Replacements in an antibody Fv directed at ferrous iron transport protein A

A loop arginine, two positions from a tyrosine, marks the site on bacterial ferrous iron transport protein A against which this antibody Fv is modelled. All structures and changes in binding reported here are predictions, not measurements.

Target sequence: MEKTLEAFEIGESGRVKSVAGEGKIKRRLFDMGITPGAEILMRKRAPLGDPIEVTVRGYELTLRKTEAACVLMTEVKK

Starting design: VH: QVQLVQSGAEVKKPGASVKVSCKAFGYTFTSYYMHWVRQAPGQGLEWVGWININGGKTNYAQKFQGRVTMTRDTSISTAYMELSRLRSDDTAVYYCAREGDTSSALAIWGQGTMVTVSS VL: DIQMTQSPSSVSASVGDRVTIACRASESISHFLNWYQQRPGKAPQLLIYAADDLQSGVPSRFSGSGSGTDFTLTINSLQPEDFATYYCQQYLGRDQTFGGGTKLEIK

Computed backbone of the complex, before any changes:
């Protein structure tokens, strides 16, 4: 099952399949450890639904939904 | 073909530093995280930390914070781990290990480097 | 810091047996758990990642199960080459930690 990180429910986890976009946005996501094969756990979201907080590589990371929409996830588990 | 080759065994006195190297072959070095894991004689595995080869960001286990430095030289596809203020309980085999192609699990391991700390 | 408790510390079994090894996390780690095999004198080898995903090239007699805090590695139909020490590892926390190991001895 594939979906964007933006679409994750709290408690879902999965593996990064690809990161869409080019240049600075993709480079920044990669620098934060959001690379193909990385595993991400959806932790929580702000009351208005944006931003979201995820765990990746042992760090909690806050993402805007527009950033999370660039991250295609696979092997989604709850 | 994918391979990690580490520097040779080291004998050090307490208080000294050691720097272990890990040379990567057969893949794009900058595309993967590298981890360091150690194992004292007769003991279990202990995670030391990781380095993101792209950009050089590191994460060290709290036990080693302040004593370990992980670096890399992308021009020669080599990662390094330096441990300072050595003491006898730092005696261990030190492994470098690369993450897998489709997971962050440690799929490719170096042969290990024995570091002996004795007075 | 997330502690991993592995049990038993050692086990003896015969070729053909089914062996289970347990790993318990001090807090939920979701499915962020790996299993490794280490034969004497060798570097560890990855068996299972993400609690239950079999690494490429690993025999199908190995399987992993569990999520949250309780995890199991199962070896069906034990073979002589399975004589080794087995480690679990959590990778959800900032410090990644290994269990203490389970030494599997063949009778």
């Amino acid at each position: 099952m594939e979906k964007t990180l933006e679409a994750f429910e709290i408690g879902e986890s999965g593996r990064v399949k690809s990161v869409a976009g080019e240049g600075k946005i993709k480079r920044r996501l990669f620098d934060m450890g959001i690379t193909p094969g990385a595993e991400i756990l959806m932790r929580k979201r702000a009351p208005l639904g944006d931003p979201i907080e995820v765990t990746v590589r042992g760090y909690e990371l806050t993402l805007r939904k527009t950033e999370a929409a660039c991250v295609l996830m696979t092997e989604v588990k709850k | 073909q994918v391979q990690l080759v580490q520097s040779g065994a080291e004998v050090k006195k307490p208080g000294a530093s050691v720097k272990v190297s890990c040379k990567a072959f057969g893949y794009t070095f900058t595309s993967y995280y590298m981890h360091w894991v150690r194992q004292a004689p007769g003991q279990g595995l202990e995670w030391v930390g990781w380095i993101n080869i792209n950009g050089g960001k590191t994460n060290y286990a709290q036990k080693f914070q302040g004593r370990v430095t992980m670096t890399r030289d992308t021009s020669i596809s080599t990662a390094y781990m330096e441990l300072s203020r050595l003491r006898s309980d730092d005696t261990a085999v030190y492994y470098c290990a690369r993450e897998g192609d489709t997971s962050s699990a440690l799929a490719i391991w170096g042969q290990g480097t024995m570091v002996t700390v004795s007075s | 810091d997330i502690q991993m408790t592995q049990s038993p510390s050692s086990v003896s079994a015969s070729v053909g047996d089914r062996v289970t090894i347990a790993c318990r996390a001090s807090e939920s780690i979701s499915h962020f758990l790996n299993w490794y095999q280490q034969r004497p004198g060798k570097a560890p080898q990855l068996l299972i990642y993400a609690a239950d995903d079999l690494q490429s090239g690993v025999p199908s007699r190995f399987s992993g199960s569990g999520s949250g805090t309780d995890f199991t590695l199962t070896i069906n139909s034990l073979q002589p080459e399975d004589f080794a020490t087995y480690y679990c590892q959590q990778y959800l926390g900032r410090d990644q930690t290994f269990g203490g190991g389970t030494k599997l001895e063949i009778k």

Binder residues carry the prefix H: (heavy chain) or L: (light chain), and unprefixed residues belong to the target. Numbering is sequential along each chain. At the start, H:Glu99 forms a salt bridge with the loop arginine, Arg57, and both chains touch Tyr59. Each trial modifies the current lead, the best design so far, and its replacements carry forward only where stated.

Trial 1. The replacements are H:tryptophan 50 to glycine, L:serine 30 to proline and L:glycine 93 to glutamine. H:Trp50 rests against Arg57 and Tyr59, whereas L:Ser30 only grazes Ser13 and Leu41, and L:Gly93 grazes Gly58. In this variant, binding is expected to decrease sharply relative to the starting design. No reliable pose emerges. Losing the broad indole surface is a likely cause, although either backbone-sensitive light-chain change could contribute.

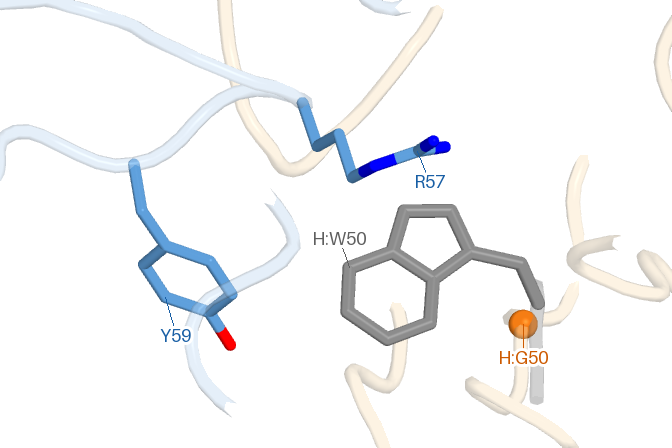
H:tryptophan 50 to glycine beside Arg57 and Tyr59, with the old side chain gray, the new one orange and target residues blue. In every panel, a dashed line is a polar contact in that particular model; the discussion ignores those that don't recur across predictions.

Trial 2. L:phenylalanine 32 to asparagine accompanies L:aspartate 52 to tyrosine. The phenyl ring lies against Ser13, Glu39, Ile40 and Leu41, and the aspartate pairs with Lys77. Introduced together, they are a large predicted setback for binding. The complex cannot be placed with confidence, perhaps because a small polar amide poorly replaces nonpolar packing.

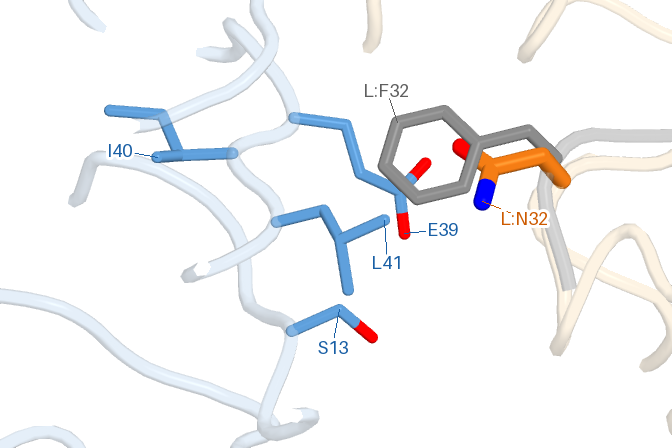
L:phenylalanine 32 to asparagine, with Ser13, Glu39, Ile40 and Leu41.

Trial 3. Here L:phenylalanine 32 to tyrosine and L:tyrosine 91 to arginine are examined. Both original rings contact Glu39, and L:Tyr91 also hydrogen-bonds to it. Predicted binding is diminished. L:Tyr32 gains hydrogen bonds to the Gly14 and Ile40 backbones, but L:Arg91 gives up Glu39 and sits near Arg57, while contacts with Lys77 disappear elsewhere. Repulsion between the arginines may help outweigh the new bonds.

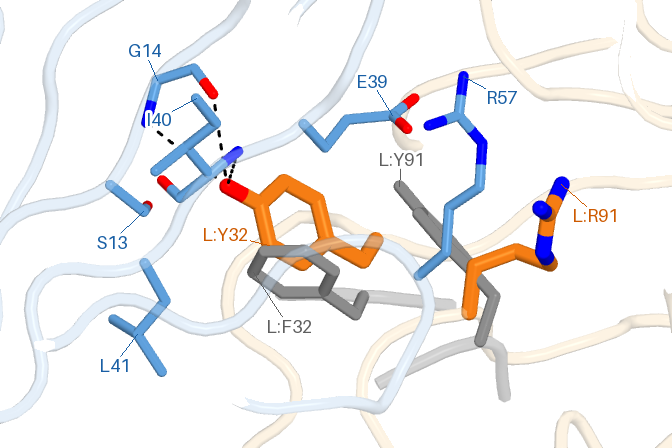
L:phenylalanine 32 to tyrosine and L:tyrosine 91 to arginine, with Gly14, Glu39, Ile40 and Arg57.

Trial 4. H:aspartate 101 to isoleucine is paired with L:alanine 50 to glutamate. The aspartate brushes Pro36, and the alanine backbone hydrogen-bonds to Lys77. With both in place, binding is expected to fall far below that of the current lead. The pose is uncertain, but glutamate may crowd a position suited to a small residue and bring negative charge toward Glu39 and Glu75.

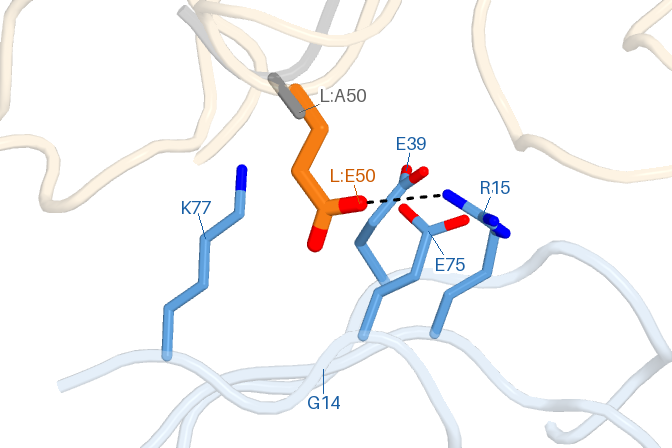
L:alanine 50 to glutamate, with Arg15, Glu39, Glu75 and Lys77.

Trial 5. H:serine 104 to lysine accompanies L:alanine 50 to tyrosine. The serine lightly touches Gly37, Glu39 and Arg57, while the alanine backbone bonds to Lys77. In this binder, the pair is a major setback for modelled binding. No dependable arrangement results. Both larger side chains may be hard to accommodate, and lysine could repel Arg57.

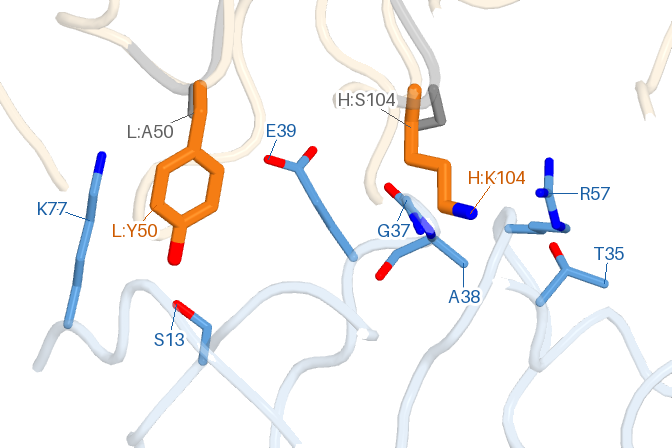
L:alanine 50 to tyrosine and H:serine 104 to lysine, laid onto the earlier pose, with Gly37, Glu39, Arg57 and Lys77.

Trial 6. This trial examines H:threonine 58 to glutamate and L:leucine 92 to serine. The threonine just reaches Tyr59, while the leucine nestles against Leu41 and Thr55. Computed binding is greatly diminished, and the geometry is unresolved. Loss of the leucine's hydrophobic contact is a plausible cause, though neither replacement is tested alone.

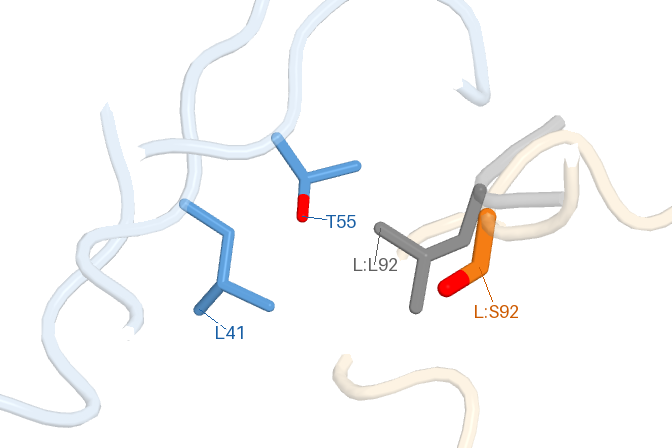
L:leucine 92 to serine, with Leu41 and Thr55.

Trial 7. The replacements are H:threonine 102 to valine, H:serine 103 to phenylalanine and L:aspartate 52 to serine. The threonine backbone bonds to Arg15, H:Ser103 skims Arg15 and Gly37, and the aspartate pairs with Lys77. Once all three are included, binding is expected to decrease. The pose is unreliable, so crowding by the new phenyl ring is only a tentative explanation.

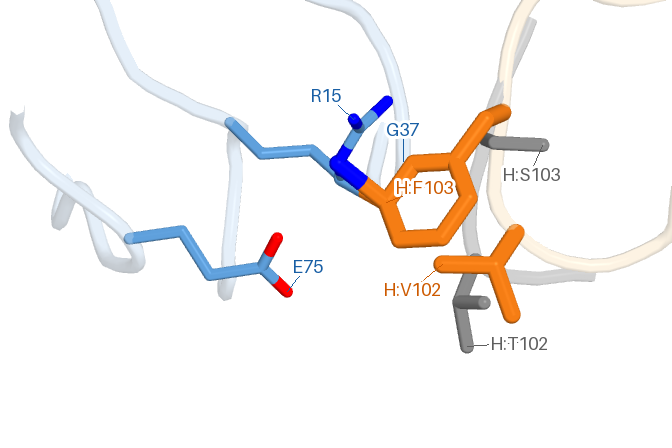
H:serine 103 to phenylalanine and H:threonine 102 to valine, with Arg15, Gly37 and Glu75.

Trial 8. H:tyrosine 33 to glutamine joins L:alanine 50 to aspartate and L:aspartate 53 to alanine. H:Tyr33 covers Gly33 and Arg57, L:Ala50 bonds through its backbone to Lys77, and L:Asp53 forms salt bridges with Arg15 and Lys77. Together they are a severe predicted setback, with no well-defined complex. Lost aromatic packing, the relocated negative charge or both may be responsible.

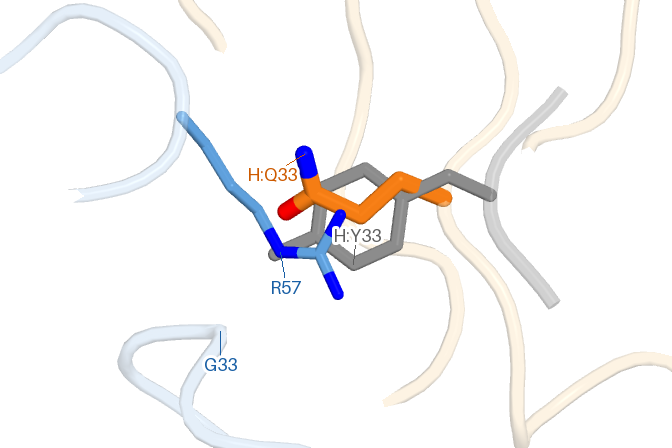
H:tyrosine 33 to glutamine, with Gly33 and Arg57.

Trial 9. Here H:tyrosine 33 to phenylalanine, L:serine 30 to phenylalanine and L:aspartate 53 to serine are examined. The tyrosine covers Gly33 and Arg57, L:Ser30 grazes Ser13 and Leu41, and the aspartate bridges Arg15 and Lys77 near Glu75. Predicted binding is essentially unaffected, and the current lead stays. H:Phe33 preserves the packing, suggesting that the hydroxyl is dispensable. New contact between L:Phe30 and Leu41, with less repulsion from Glu75, may offset the lost salt bridges.

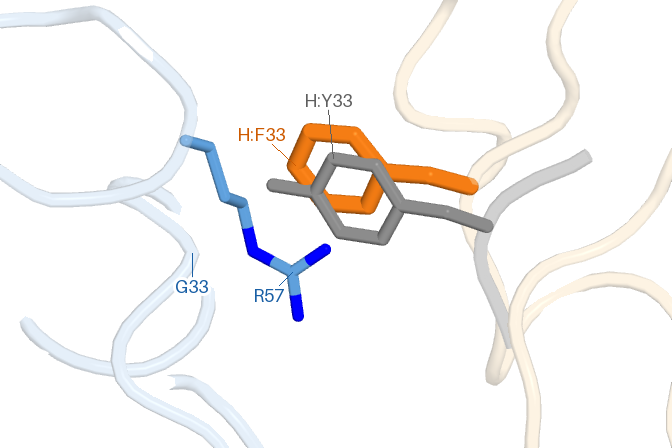
H:tyrosine 33 to phenylalanine, with Gly33 and Arg57.

Trial 10. H:asparagine 59 to tryptophan accompanies L:arginine 94 to methionine. Both original residues lie against Tyr59 and hydrogen-bond to it. For this variant, binding is expected to decrease relative to the current lead. H:Trp59 finds no lasting contact, and L:Met94 makes only a backbone-to-backbone hydrogen bond with Gly58. Tyr59 appears to prefer polar partners at these positions.

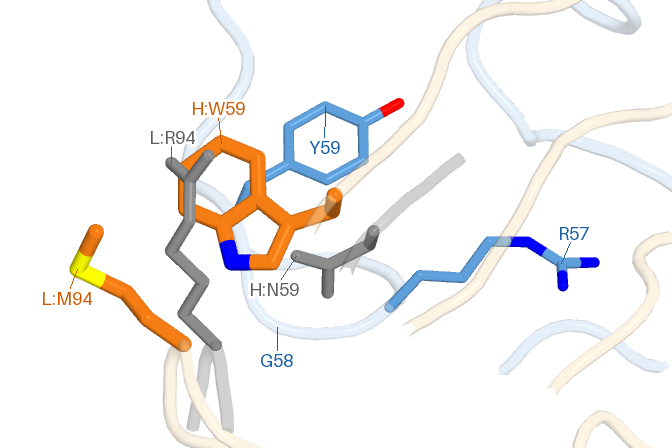
L:arginine 94 to methionine and H:asparagine 59 to tryptophan, with Arg57, Gly58 and Tyr59.

Trial 11. The replacements are H:asparagine 59 to valine, L:aspartate 53 to isoleucine and L:arginine 94 to asparagine. H:Asn59 and L:Arg94 hydrogen-bond to Tyr59, and L:Asp53 pairs with Arg15 and Lys77. Introduced into this binder, they are a large setback for computed binding. No trustworthy pose is found, possibly because polar contacts on two parts of the site are removed at once.

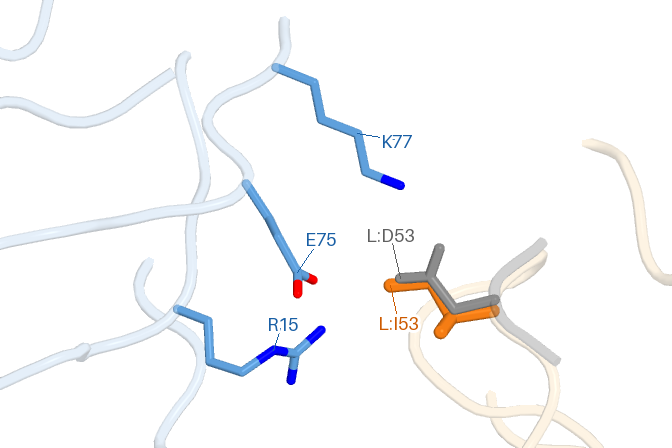
L:aspartate 53 to isoleucine, with Arg15, Glu75 and Lys77.

Trial 12. This trial examines H:serine 104 to threonine and L:aspartate 52 to serine. H:Ser104 lightly touches Gly37, Glu39 and Arg57, and the aspartate forms a salt bridge with Lys77. Predicted binding is enhanced, and both replacements enter the current lead. H:Thr104 settles against Ala38, while L:Ser52 scarcely reaches Lys77. The added methyl group may fill a small gap, and that salt bridge appears expendable, although the two effects are not separated.

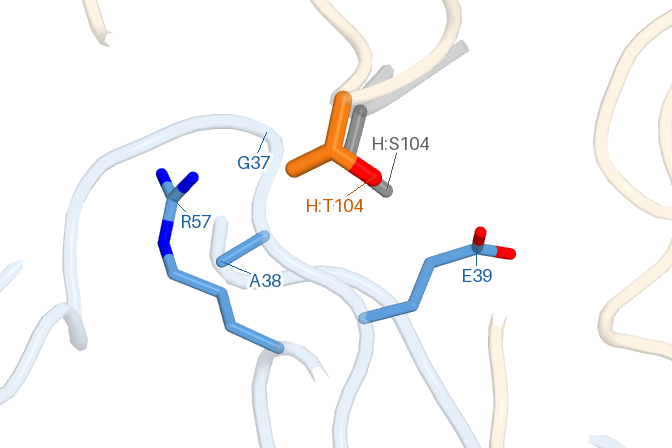
H:serine 104 to threonine, with Gly37, Ala38, Glu39 and Arg57.

Trial 13. H:tyrosine 33 to proline is paired with H:serine 103 to phenylalanine. The tyrosine leans on Arg57, and the serine skims Arg15 and Gly37. With both included, binding is expected to drop steeply. The binder's placement is uncertain. Proline removes the aromatic face and may distort its loop, while phenylalanine may again be too bulky.

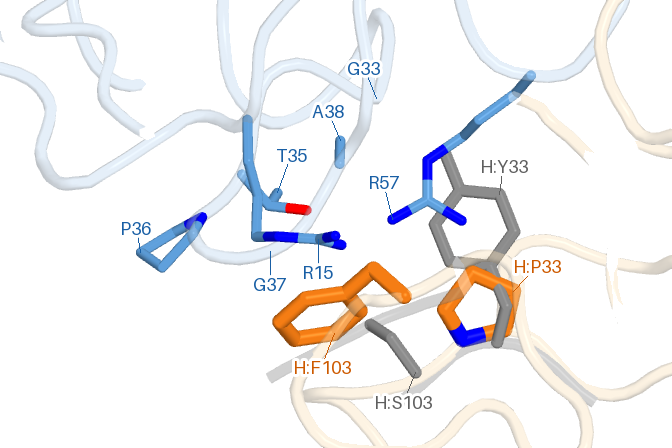
H:tyrosine 33 to proline and H:serine 103 to phenylalanine, laid onto the earlier pose, with Arg15, Gly33, Gly37 and Arg57.

Trial 14. H:asparagine 59 to glutamate joins H:threonine 102 to valine and H:threonine 104 to glutamine. H:Asn59 now only brushes Arg57, the H:Thr102 backbone bonds to Arg15, and H:Thr104 contacts Ala38. The set is a predicted improvement for binding and is carried forward. H:Glu59 hydrogen-bonds to Tyr59, H:Val102 keeps the backbone bond, and H:Gln104 lies against Glu39 and Arg57 while bonding to the Glu39 backbone. H:Tyr33 also gains a hydrogen bond to Arg57. The longer polar side chains probably help by reaching partners that shorter ones miss.

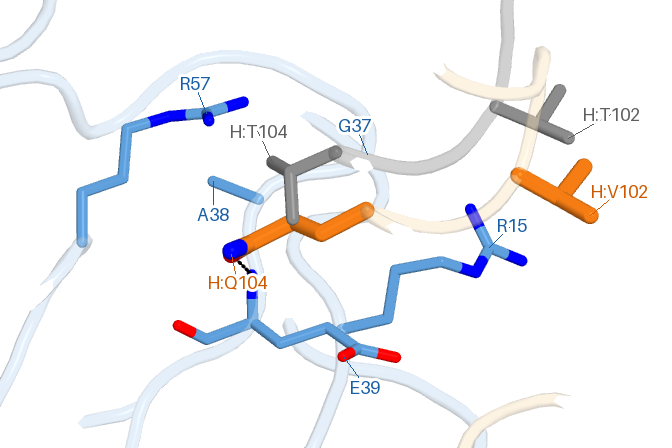
H:threonine 104 to glutamine and H:threonine 102 to valine, with Arg15, Ala38, Glu39 and Arg57.

Trial 15. Here H:glutamine 104 to lysine and L:phenylalanine 32 to tyrosine are examined. The glutamine engages Glu39 and Arg57, and the phenylalanine contacts Ser13, Glu39, Ile40 and Leu41. Modelled binding is strongly diminished, with no convincing pose. Lysine exchanges a neutral amide for positive charge near Arg57, and the tyrosine hydroxyl may fit poorly. Either could be responsible, since each also appears in an earlier setback.

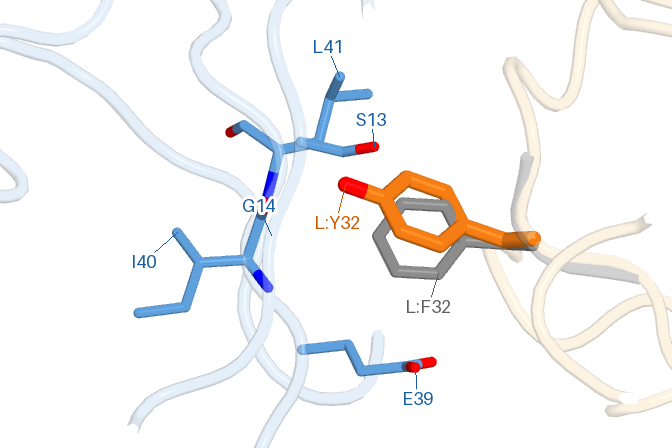
L:phenylalanine 32 to tyrosine, laid onto the earlier pose, with Ser13, Gly14, Glu39, Ile40 and Leu41.

Trial 16. The replacements are H:threonine 58 to lysine, L:serine 30 to threonine and L:phenylalanine 32 to leucine. H:Thr58 just reaches Tyr59, L:Ser30 now rests on Leu41, and L:Phe32 spans Ser13, Glu39, Ile40 and Leu41. In this variant, binding is expected to increase, and it becomes the current lead. L:Leu32 retains only Glu39, and the other two make no persistent contact. The pose shifts: H:Asn52 gains hydrogen bonds to the Phe30 and Asp31 backbones, and H:Tyr33 regains Gly33. The bonds from H:Tyr33 to Arg57 and H:Val102 to Arg15 lapse, as does H:Gln104 packing against Glu39. Local contacts do not explain the gain, which may come from the repositioning.

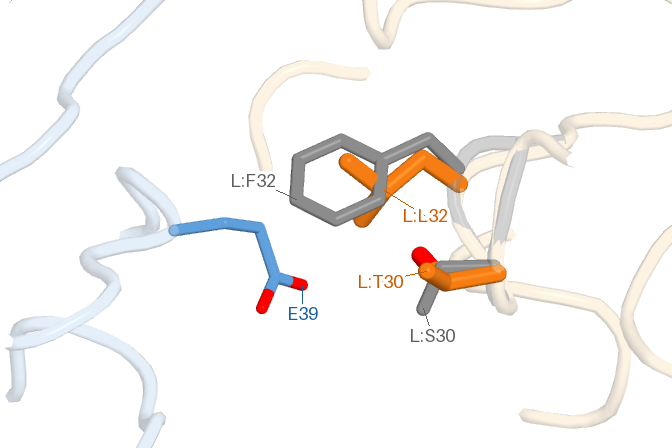
L:phenylalanine 32 to leucine and L:serine 30 to threonine, with Glu39 and the preceding binder laid onto the variant's pose.

Trial 17. H:serine 31 to lysine joins H:serine 103 to phenylalanine and L:aspartate 53 to serine. H:Ser31 grazes Phe30 and Thr35, H:Ser103 skims Pro36 and Gly37, and the aspartate pairs with Arg15. Introduced together, they are a large predicted setback, leaving the pose undetermined. Phenylalanine at H:103 is a recurring suspect, though the lysine or the lost salt bridge may also matter.

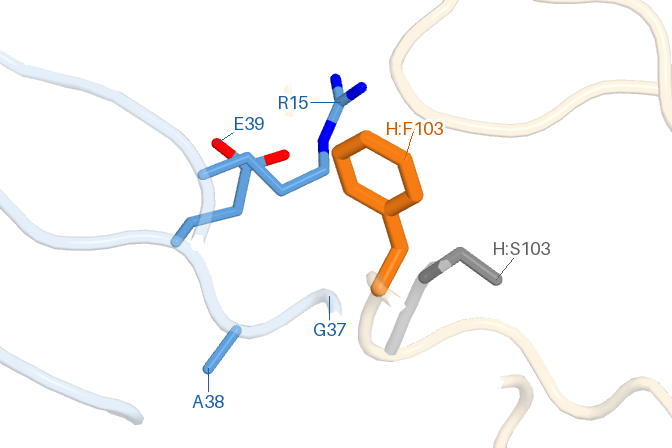
H:serine 103 to phenylalanine, laid onto the earlier pose, with Arg15, Gly37, Ala38 and Glu39.

The best design overall is that of trial 16, which also inherits replacements from trials 12 and 14. It differs from the start by H:Lys58, H:Glu59, H:Val102, H:Gln104, L:Thr30, L:Leu32 and L:Ser52. Its predicted binding is far better, and its interface is modelled with confidence.

Final design: VH: QVQLVQSGAEVKKPGASVKVSCKAFGYTFTSYYMHWVRQAPGQGLEWVGWININGGKKEYAQKFQGRVTMTRDTSISTAYMELSRLRSDDTAVYYCAREGDVSQALAIWGQGTMVTVSS VL: DIQMTQSPSSVSASVGDRVTIACRASESITHLLNWYQQRPGKAPQLLIYAASDLQSGVPSRFSGSGSGTDFTLTINSLQPEDFATYYCQQYLGRDQTFGGGTKLEIK

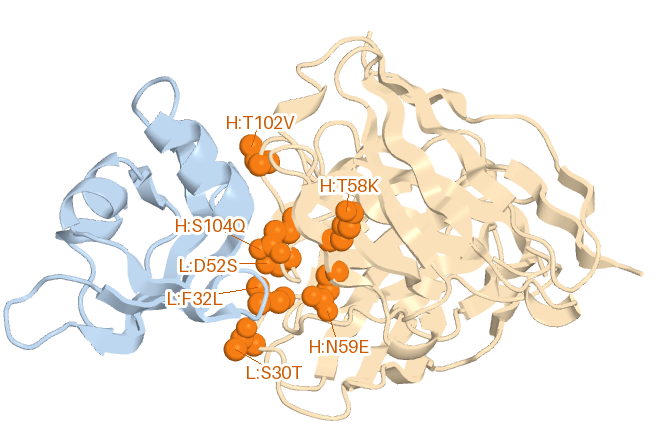
The whole final complex, with the target pale blue, the binder pale orange and side chains that differ from the start as orange spheres.

Against this target, the predictions favor surrounding the Arg57 to Tyr59 loop with aromatic rings at H:33 and H:50, an acid at H:99 for Arg57, and polar partners such as H:Glu59 and L:Arg94. Along Ala38 and Glu39, they favor neutral glutamine at H:104, nonpolar leucine at L:32 and tyrosine at L:91, with L:His31 adding a hydrogen bond. At the helix, H:Asn52 and H:Asn54 bond to the target backbone and H:Lys57 pairs with Asp31, although these positions are never varied. L:Asp53 supplies a salt bridge to Arg15.

The predictions disfavor positive charge near Arg57 at H:104 or L:91, phenylalanine at H:103, larger residues in place of L:Ala50, and polar groups at L:32 or L:92. They also disfavor losing either heavy-chain aromatic ring or making the polar partners of Tyr59 hydrophobic. Because every trial combines replacements, these preferences at single positions remain inferences.